# Designing an antibody Fv against maltose O-acetyltransferase from Actinomycetes

Target sequence: MRARSPEQLDHRLGYVSPIVHPAQLPLFVDYGDHITIGDRTFINCNLTALDVAPIVIGADCQLGPSVQLLTPIHPIEPQPRRDKLEGGRPITLGDNVWLGGGVIVCPGVTIGDNTVVGAGSVVTRDLPANVIAVGNPARVLRSI

Starting Fv, numbered sequentially along each chain: VH: EVQLVQSGPELKKPGASVKVSCKASGYTFMLYKINWVRQAPGQGLEWMGWIYPVDGEPTYADDFKGRFVFSLDTSVSTAYLQISSLKAEDTAVYYCERGAAIDNWGQGTLVTVSS VL: DIQVTQSPSSLSASVGDRVTITCITSTDIDDYLNWYQQKPGKVPKLLISGADVLQPGVPSRFSGSGSGTDFTLTISSLQPEDVATYYCLQNEETPYTFGQGTKVEIK

Predicted structure:
């Protein structure tokens, strides 16, 4: 994981949002060029987006401060982990997703359109569209 | 409106291959896994696995590792299920379904395998 | 793999009866369980997600409960249009697993 200057991050993130605010600094990525961000999405400061596998964020999303999008996977078994075997599973956020501050999204998770995730939650499984989810692990609290 | 429209019924002989298509519309195809679900005649539902459009990587349930192949053509928002070396027990309706616990199912494709 | 045992395999009840269907899982799956309805000749329809979250447009006579390993779908007052086969699905971990289904009929 690398911290970067604002100028380096802008060039590396590959923003596709012509009319919305870029991510607030600081911002931490692995590669930066495996991240796609939809139009009008706002990302508050201190995002960590580890894009060993692709991270795709839809349009009109609101990401609170200190959100972590973590695609890397390491083996649970001791010896493969010592052998430095590593993978990644993509993270995708639909359109109009709101992640509260401090939300952690685990590898391979999809969060459906319009879903709200309460601050400090840890999303370990896919979440459907149009719900409010909270907790660690995050669970659907109700439909919107 | 989200829609998943599958290809029509297939009648095949044992040993042949079949490719079922599932065309998605009404949403950003790249953002959601596509599940495949099998239902043999008179039987229950069986999860076969998924494919994730963002990286094209499939995950298969154990019974479907081998002759069953998931693939995508993202340029036309379409997922495919290919079954090779067809057997009579492959006779079933095959459904595609948009993942993330979202209830959007294709209409199903009946594949009939008989001599 | 997580095994899911659904019971009963079939039932017959009168209009207005309370109907219960159960799913028991081999490991704790928290609340990662869905219930589906499949009417004859139709595609499956999601009724309940997350063990107890009723989907939009589903009649309020349907409810879900449970967490951990024991889950119940309840139809508080069975109606003629509820004739269908009902399935649970665990989606806590891959491979996802359906129960074998419960066929519900009217006497």
């Amino acid at each position: 994981m690398r911290a970067r200057s604002p100028e380096q991050l802008d060039h590396r993130l590959g923003y596709v949002s012509p009319i919305v605010h870029p991510a607030q600094l600081p911002l931490f990525v692995d590669y930066g060029d495996h991240i796609t961000i939809g139009d009008r999405t706002f990302i508050n400061c201190n995002l960590t987006a580890l894009d060993v596998a692709p991270i795709v964020i839809g349009a009109d999303c609101q990401l609170g401060p200190s959100v972590q999008l973590l695609t890397p996977i390491h083996p649970i078994e001791p010896q493969p982990r010592r052998d430095k075997l590593e993978g990644g599973r993509p993270i995708t956020l639909g359109d109009n997703v709101w992640l509260g501050g401090g939300v952690i999204v685990c590898p391979g998770v999809t969060i459906g359109d319009n879903t709200v995730v309460g601050a400090g939650s840890v999303v370990t499984r896919d979440l459907p569209a149009n719900v409010i989810a909270v907790g660690n692990p995050a669970r659907v609290l109700r439909s919107i | 409106e989200v829609q998943l429209v599958q290809s029509g019924p297939e009648l095949k002989k044992p040993g042949a291959s079949v490719k079922v298509s599932c065309k998605a519309s009404g949403y950003t195809f790249m953002l959601y896994k596509i599940n495949w679900v099998r239902q043999a005649p008179g039987q229950g539902l069986e999860w076969m696995g998924w494919i994730y459009p963002v990286d094209g990587e499939p995950t298969y349930a154990d019974d479907f590792k081998g002759r069953f192949v998931f693939s995508l053509d993202t340029s036309v928002s379409t997922a495919y299920l290919q079954i090779s070396s067809l057997k009579a027990e492959d006779t079933a309706v095959y459904y595609c379904e948009r993942g993330a616990a979202i209830d959007n199912w294709g209409q199903g494709t009946l594949v009939t395998v008989s001599s | 793999d997580i095994q899911v045992t659904q019971s009963p395999s079939s039932l017959s009840a009168s209009v207005g009866d309370r109907v219960t269907i159960t799913c028991i899982t081999s490991t704790d799956i928290d609340d990662y369980l869905n219930w589906y309805q499949q009417k004859p000749g139709k595609v499956p329809k999601l009724l309940i997600s997350g063990a107890d979250v009723l989907q939009p447009g589903v009649p309020s006579r349907f409810s879900g409960s449970g967490s951990g390993t024991d889950f119940t779908l309840t139809i508080s007052s069975l109606q003629p249009e509820d004739v269908a086969t009902y399935y649970c699905l665990q989606n806590e971990e891959t491979p996802y697993t359906f129960g074998q289904g419960t066929k519900v009929e009217i006497k």

All structures here are computed, and every effect on binding is a prediction from the modelled interface, not a measurement.

## 1. Heavy-chain V54Y + light-chain D31H

Heavy-chain Val54 in CDR-H2 rests against target Pro54, Pro90 and Thr92, while light-chain Asp31 in CDR-L1 forms a salt bridge with target Arg139. How do two aromatic replacements fare?

Prediction: Affinity decreases sharply, and the starting design remains the incumbent. The candidate has no reliable pose. Tyrosine may crowd the prolines, and histidine gives up the negative charge facing Arg139.

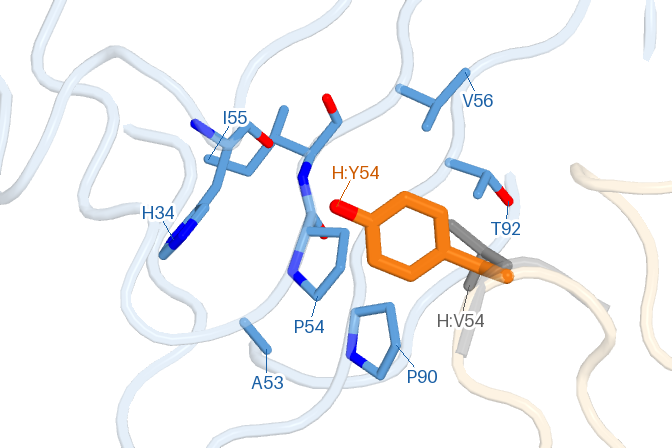
Heavy-chain V54Y, overlaid on the earlier pose near target Pro54, Val56, Pro90 and Thr92, with the old side chain gray, the new one orange and target residues blue. In every panel, a dashed line is a polar contact in that particular model; a bond that most other predictions lack is treated as absent in the text.

## 2. Heavy-chain Y52W + D55I

In CDR-H2, Tyr52 lies against target Pro90 and Thr92 and hydrogen-bonds to Thr92 and Thr110. Asp55 touches target Pro90. What do greasier side chains do here?

Prediction: This is a far poorer predicted binder, with no dependable placement. Tryptophan lacks tyrosine's hydroxyl and may fit badly, though isoleucine could share the blame.

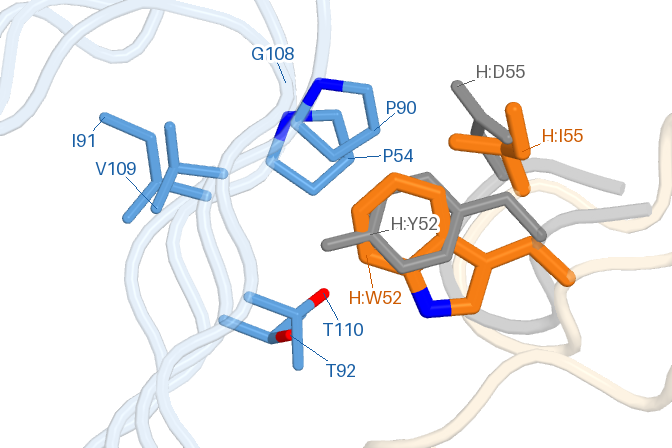
Heavy-chain Y52W + D55I near target Pro54, Pro90, Thr92 and Thr110.

## 3. Heavy-chain L31A

Leu31 in CDR-H1 contacts target Val56, Thr92 and Gly94, and its backbone hydrogen-bonds to Thr92. What happens when it shrinks?

Prediction: The modelled interaction gets much stronger, making this the incumbent. Ala31 keeps only the backbone bond, but heavy-chain Thr28 now meets target Gly58 and hydrogen-bonds to Asp95. A few contacts elsewhere lapse, including the bond from heavy-chain Lys33 to target Gly108. Removing bulk probably lets CDR-H1 settle better against the target.

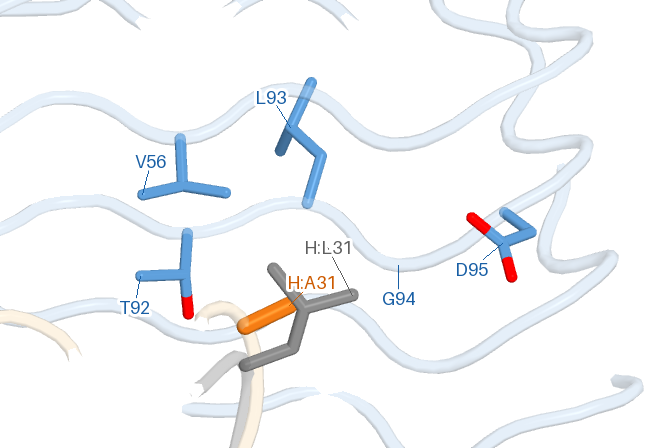
Heavy-chain L31A near target Val56, Thr92, Gly94 and Asp95.

## 4. Heavy-chain Y52Q + R98N

Tyr52 bonds to target Thr92 and Thr110, and Arg98 in CDR-H3 forms a salt bridge with target Asp113. How do neutral amides compare?

Prediction: Affinity decreases steeply. Gln52 only grazes target Pro90, Asn98 finds no lasting partner, and heavy-chain Thr28 loses part of its hold. Losing either the ring or the charge could account for this.

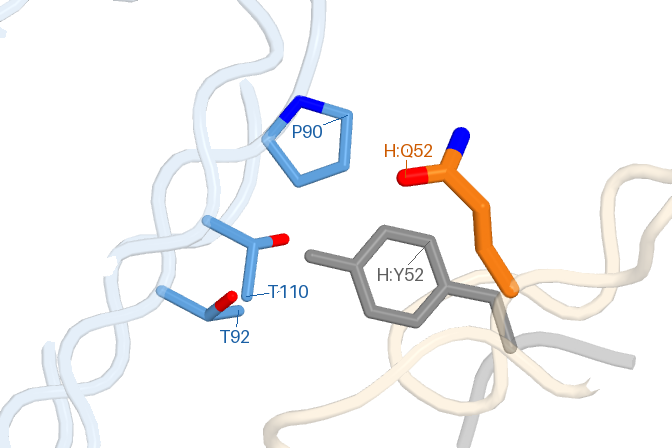
Heavy-chain Y52Q near target Pro90, Thr92 and Thr110.

## 5. Heavy-chain A100P + A101H

In CDR-H3, Ala100 touches target Thr110 and Ala101 touches target Pro128. What follows from putting rings at both positions?

Prediction: The candidate is a better predicted binder and becomes the incumbent. Pro100 keeps Thr110 and adds target Asp126, while His101 spans target Asp126, Leu127 and Pro128. The pair appears to cover this target loop more fully, and proline may also stiffen CDR-H3.

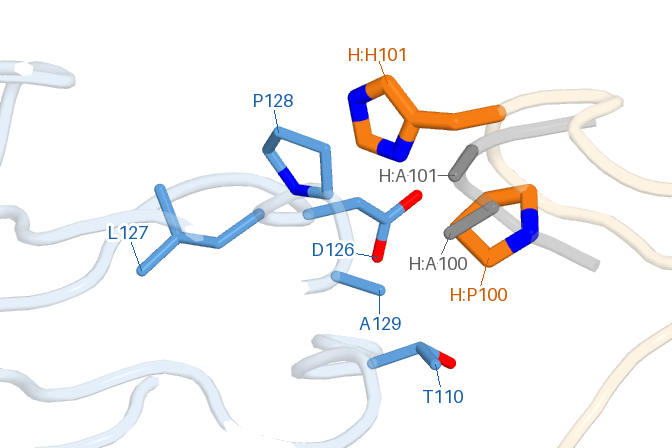
Heavy-chain A100P + A101H near target Thr110, Asp126, Leu127 and Pro128.

## 6. Heavy-chain Y52M + light-chain E92Y

Heavy-chain Tyr52 contacts target Pro90, Thr92 and Thr110. Light-chain Glu92 in CDR-L3 makes a salt bridge with target Arg125. What is the effect of changing both?

Prediction: The modelled interaction gets weaker. Light-chain Tyr92 exchanges the salt bridge for packing and hydrogen bonds with Arg125. Heavy-chain Met52 touches only target Thr92, and its missing hydrogen bonds are a plausible cost.

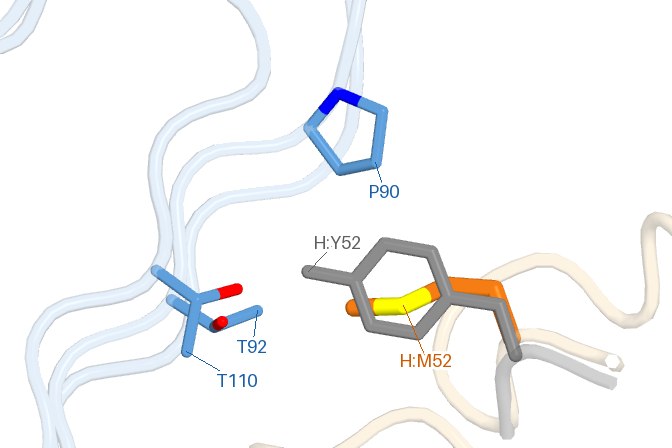
Heavy-chain Y52M near target Pro90, Thr92 and Thr110.

## 7. Heavy-chain Y52M + light-chain V53L

Light-chain Val53 in CDR-L2 sits against target Val140 and Ser143. What if it lengthens while methionine replaces heavy-chain Tyr52, the partner of target Pro90, Thr92 and Thr110?

Prediction: Again, predicted affinity decreases. Light-chain Leu53 retains only Val140, and heavy-chain Met52 only Pro90. Two setbacks sharing Y52M cast suspicion on that mutation without isolating it.

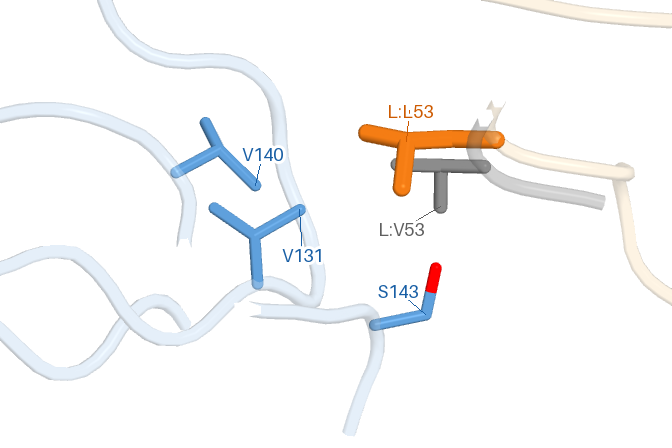
Light-chain V53L near target Val131, Val140 and Ser143.

## 8. Heavy-chain M30L + K33R

In the incumbent's CDR-H1, Met30 touches target Val56, and Lys33 has no stable contact. Do two conservative mutations matter?

Prediction: Affinity increases, and both mutations join the incumbent. Leu30 keeps Val56, Arg33 hydrogen-bonds to target Thr110, and heavy-chain Val54 also reaches Val56. Arginine's longer reach and extra hydrogen-bond donors may help, although leucine's share cannot be separated.

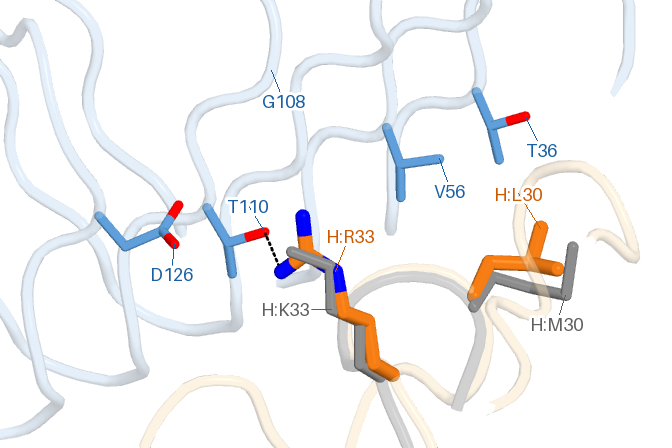
Heavy-chain M30L + K33R near target Val56, Gly108, Thr110 and Asp126.

## 9. Light-chain V53L + E92Y

Val53 now contacts target Val131, Val140 and Ser143, and Glu92 pairs with target Arg125. How do these mutations behave with heavy-chain Tyr52 intact?

Prediction: The modelled interaction is essentially unchanged, so the incumbent stays. Leu53 meets target Val140 and Arg142, and Tyr92 lies against Arg125 and hydrogen-bonds to it. These look like even trades, which further implicates heavy-chain Y52M in candidates 6 and 7.

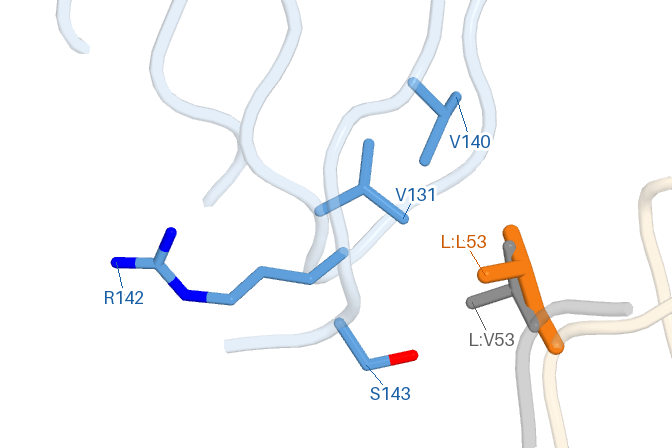
Light-chain V53L near target Val131, Val140, Arg142 and Ser143.

## 10. Heavy-chain V54A + light-chain E92Y

Heavy-chain Val54 nestles among target Pro54, Val56, Pro90 and Thr92, and light-chain Glu92 pairs with target Arg125. What happens when the first shrinks and the second turns aromatic?

Prediction: Affinity holds about level, and neither mutation is kept. Light-chain Tyr92 engages Arg125 as before. Heavy-chain Ala54 touches only Pro90, but neighbouring Asp55 now contacts both target prolines, perhaps compensating.

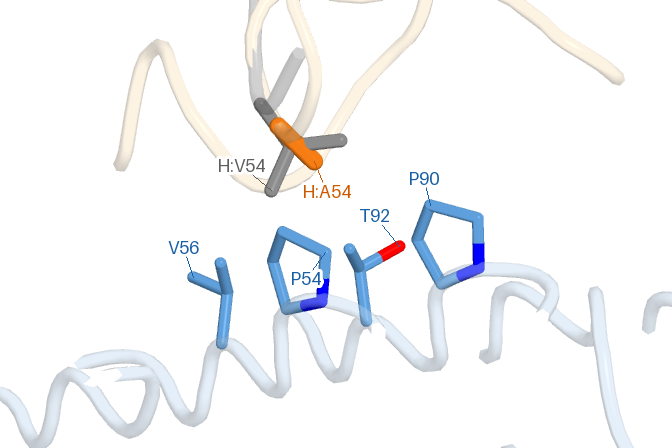
Heavy-chain V54A near target Pro54, Val56, Pro90 and Thr92.

## 11. Heavy-chain R33G + light-chain L54F

Heavy-chain Arg33 hydrogen-bonds to target Thr110, while light-chain Leu54 in CDR-L2 just brushes target Ser143. What comes of removing one side chain and enlarging the other?

Prediction: The modelled interaction gets much weaker. Light-chain Phe54 gains a backbone hydrogen bond to Ser143, but heavy-chain Gly33 holds nothing and Tyr52 loses its packing against target Thr92. Arginine may therefore also support the neighbouring contacts.

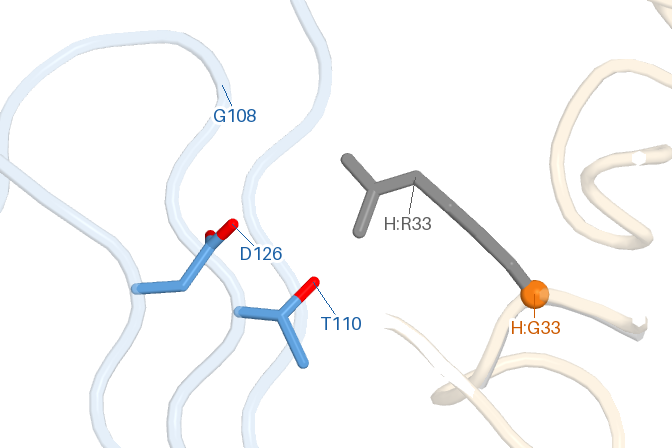
Heavy-chain R33G near target Gly108, Thr110 and Asp126.

## 12. Heavy-chain R33Y

Arg33 bonds to target Thr110. How does tyrosine, another large hydrogen-bond donor, compare?

Prediction: This mutation alone gives a far poorer predicted binder with no trustworthy pose. Lysine served here even without a stable contact, so the lost bond is probably not the whole explanation. The site seems to favor a flexible, positive side chain near target Asp126, which Lys33 paired with in the starting design.

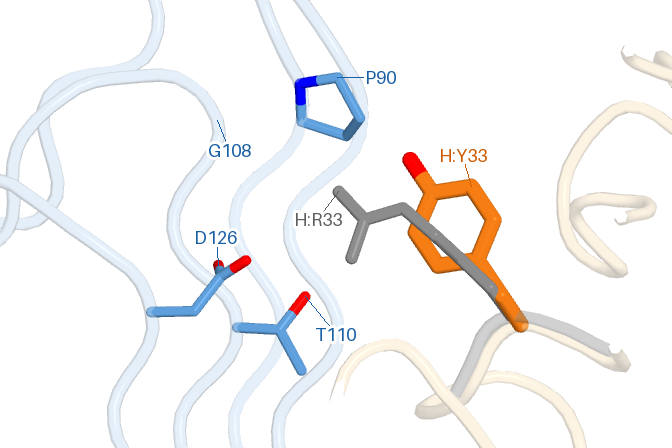
Heavy-chain R33Y near target Pro90, Gly108, Thr110 and Asp126.

## 13. Heavy-chain Y52R + light-chain Y32L

Heavy-chain Tyr52 contacts target Pro90, Thr92 and Thr110, and light-chain Tyr32 in CDR-L1 leans on target Arg125. What does replacing both rings do?

Prediction: A large decrease in affinity follows. Heavy-chain Arg52 keeps only Pro90. Light-chain Leu32 still touches Arg125, but light-chain Glu92 loses its salt bridge to that residue. Both sites are disturbed, so either mutation may be responsible.

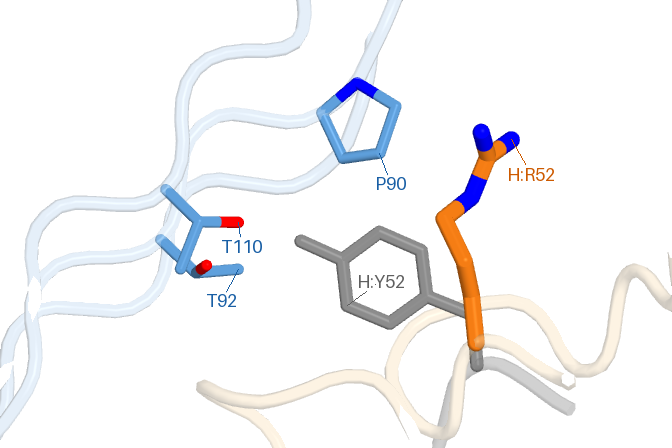
Heavy-chain Y52R near target Pro90, Thr92 and Thr110.

## 14. Heavy-chain Y32N + D55W

Tyr32 in CDR-H1 lies on target Gly112 and Asp113, hydrogen-bonding to the aspartate's backbone and side chain. Asp55 scarcely reaches target Pro90. What if the aromatic bulk moves from position 32 to 55?

Prediction: The candidate is a much poorer predicted binder. Trp55 spreads over target Ala53, Pro54 and Pro90, but Asn32 makes no persistent contact. The new packing probably cannot repay the lost hold on Asp113.

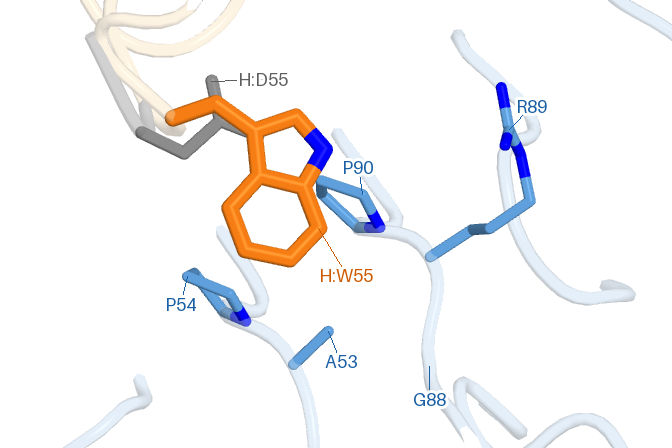
Heavy-chain D55W near target Ala53, Pro54 and Pro90.

## 15. Heavy-chain D55N + light-chain D30Y

Heavy-chain Asp55 grazes target Pro90, and light-chain Asp30 in CDR-L1 forms a salt bridge with target Arg139. What does removing both charges do?

Prediction: The modelled interaction gets weaker. Heavy-chain Asn55 remains marginal, while light-chain Tyr30 leaves Arg139 for target Arg125. The broken salt bridge is the likelier cause.

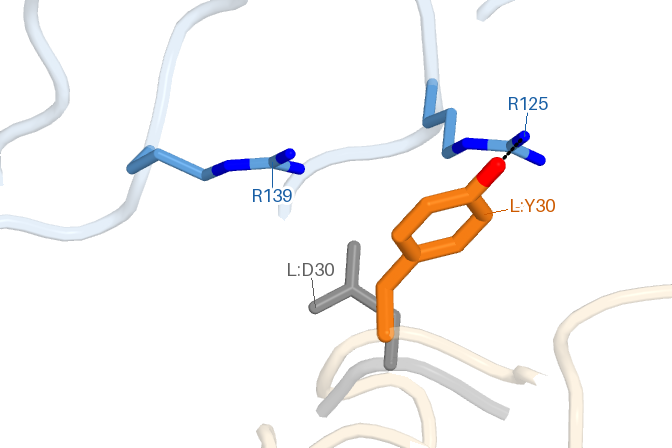
Light-chain D30Y near target Arg125 and Arg139.

## What this target wants from a binder

Candidate 8 is the best overall, carrying heavy-chain M30L + L31A + K33R + A100P + A101H. It is a far better predicted binder than the starting design, with a confidently modelled interface.

Final sequence: VH: EVQLVQSGPELKKPGASVKVSCKASGYTFLAYRINWVRQAPGQGLEWMGWIYPVDGEPTYADDFKGRFVFSLDTSVSTAYLQISSLKAEDTAVYYCERGPHIDNWGQGTLVTVSS VL: DIQVTQSPSSLSASVGDRVTITCITSTDIDDYLNWYQQKPGKVPKLLISGADVLQPGVPSRFSGSGSGTDFTLTISSLQPEDVATYYCLQNEETPYTFGQGTKVEIK

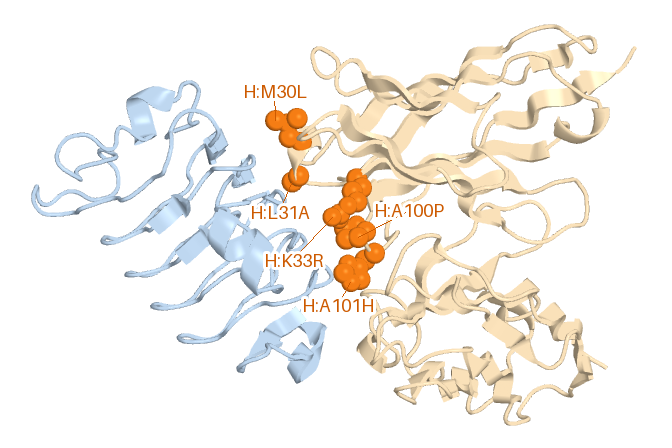
The final complex, with the target pale blue, the binder pale orange and side chains that differ from the start as orange spheres.

On the heavy chain, the predictions favor a small residue at 31, which appears to let Thr28 reach target Asp95, and a flexible, positive one at 33 beside target Thr110. They favor tyrosine at 52, combining packing with hydrogen bonds to target Thr92 and Thr110, and Tyr32 and Arg98 to hold target Asp113. Pro100 and His101 together suit the target loop from Asp126 to Pro128. Compact hydrophobic residues at 30 and 54 fit the patch around target Val56 and Pro90.

On the light chain, they favor an acidic residue facing target Arg139 and keeping Tyr32 against target Arg125. Glutamate or tyrosine at 92 and valine or leucine at 53 appear comparable.

The predictions argue against leucine at heavy-chain 31 and tyrosine at heavy-chain 33. They also disfavor replacing heavy-chain Tyr52, adding bulk at heavy-chain 54, or giving up contacts with target Asp113 and Arg139, though that evidence comes only from paired mutations.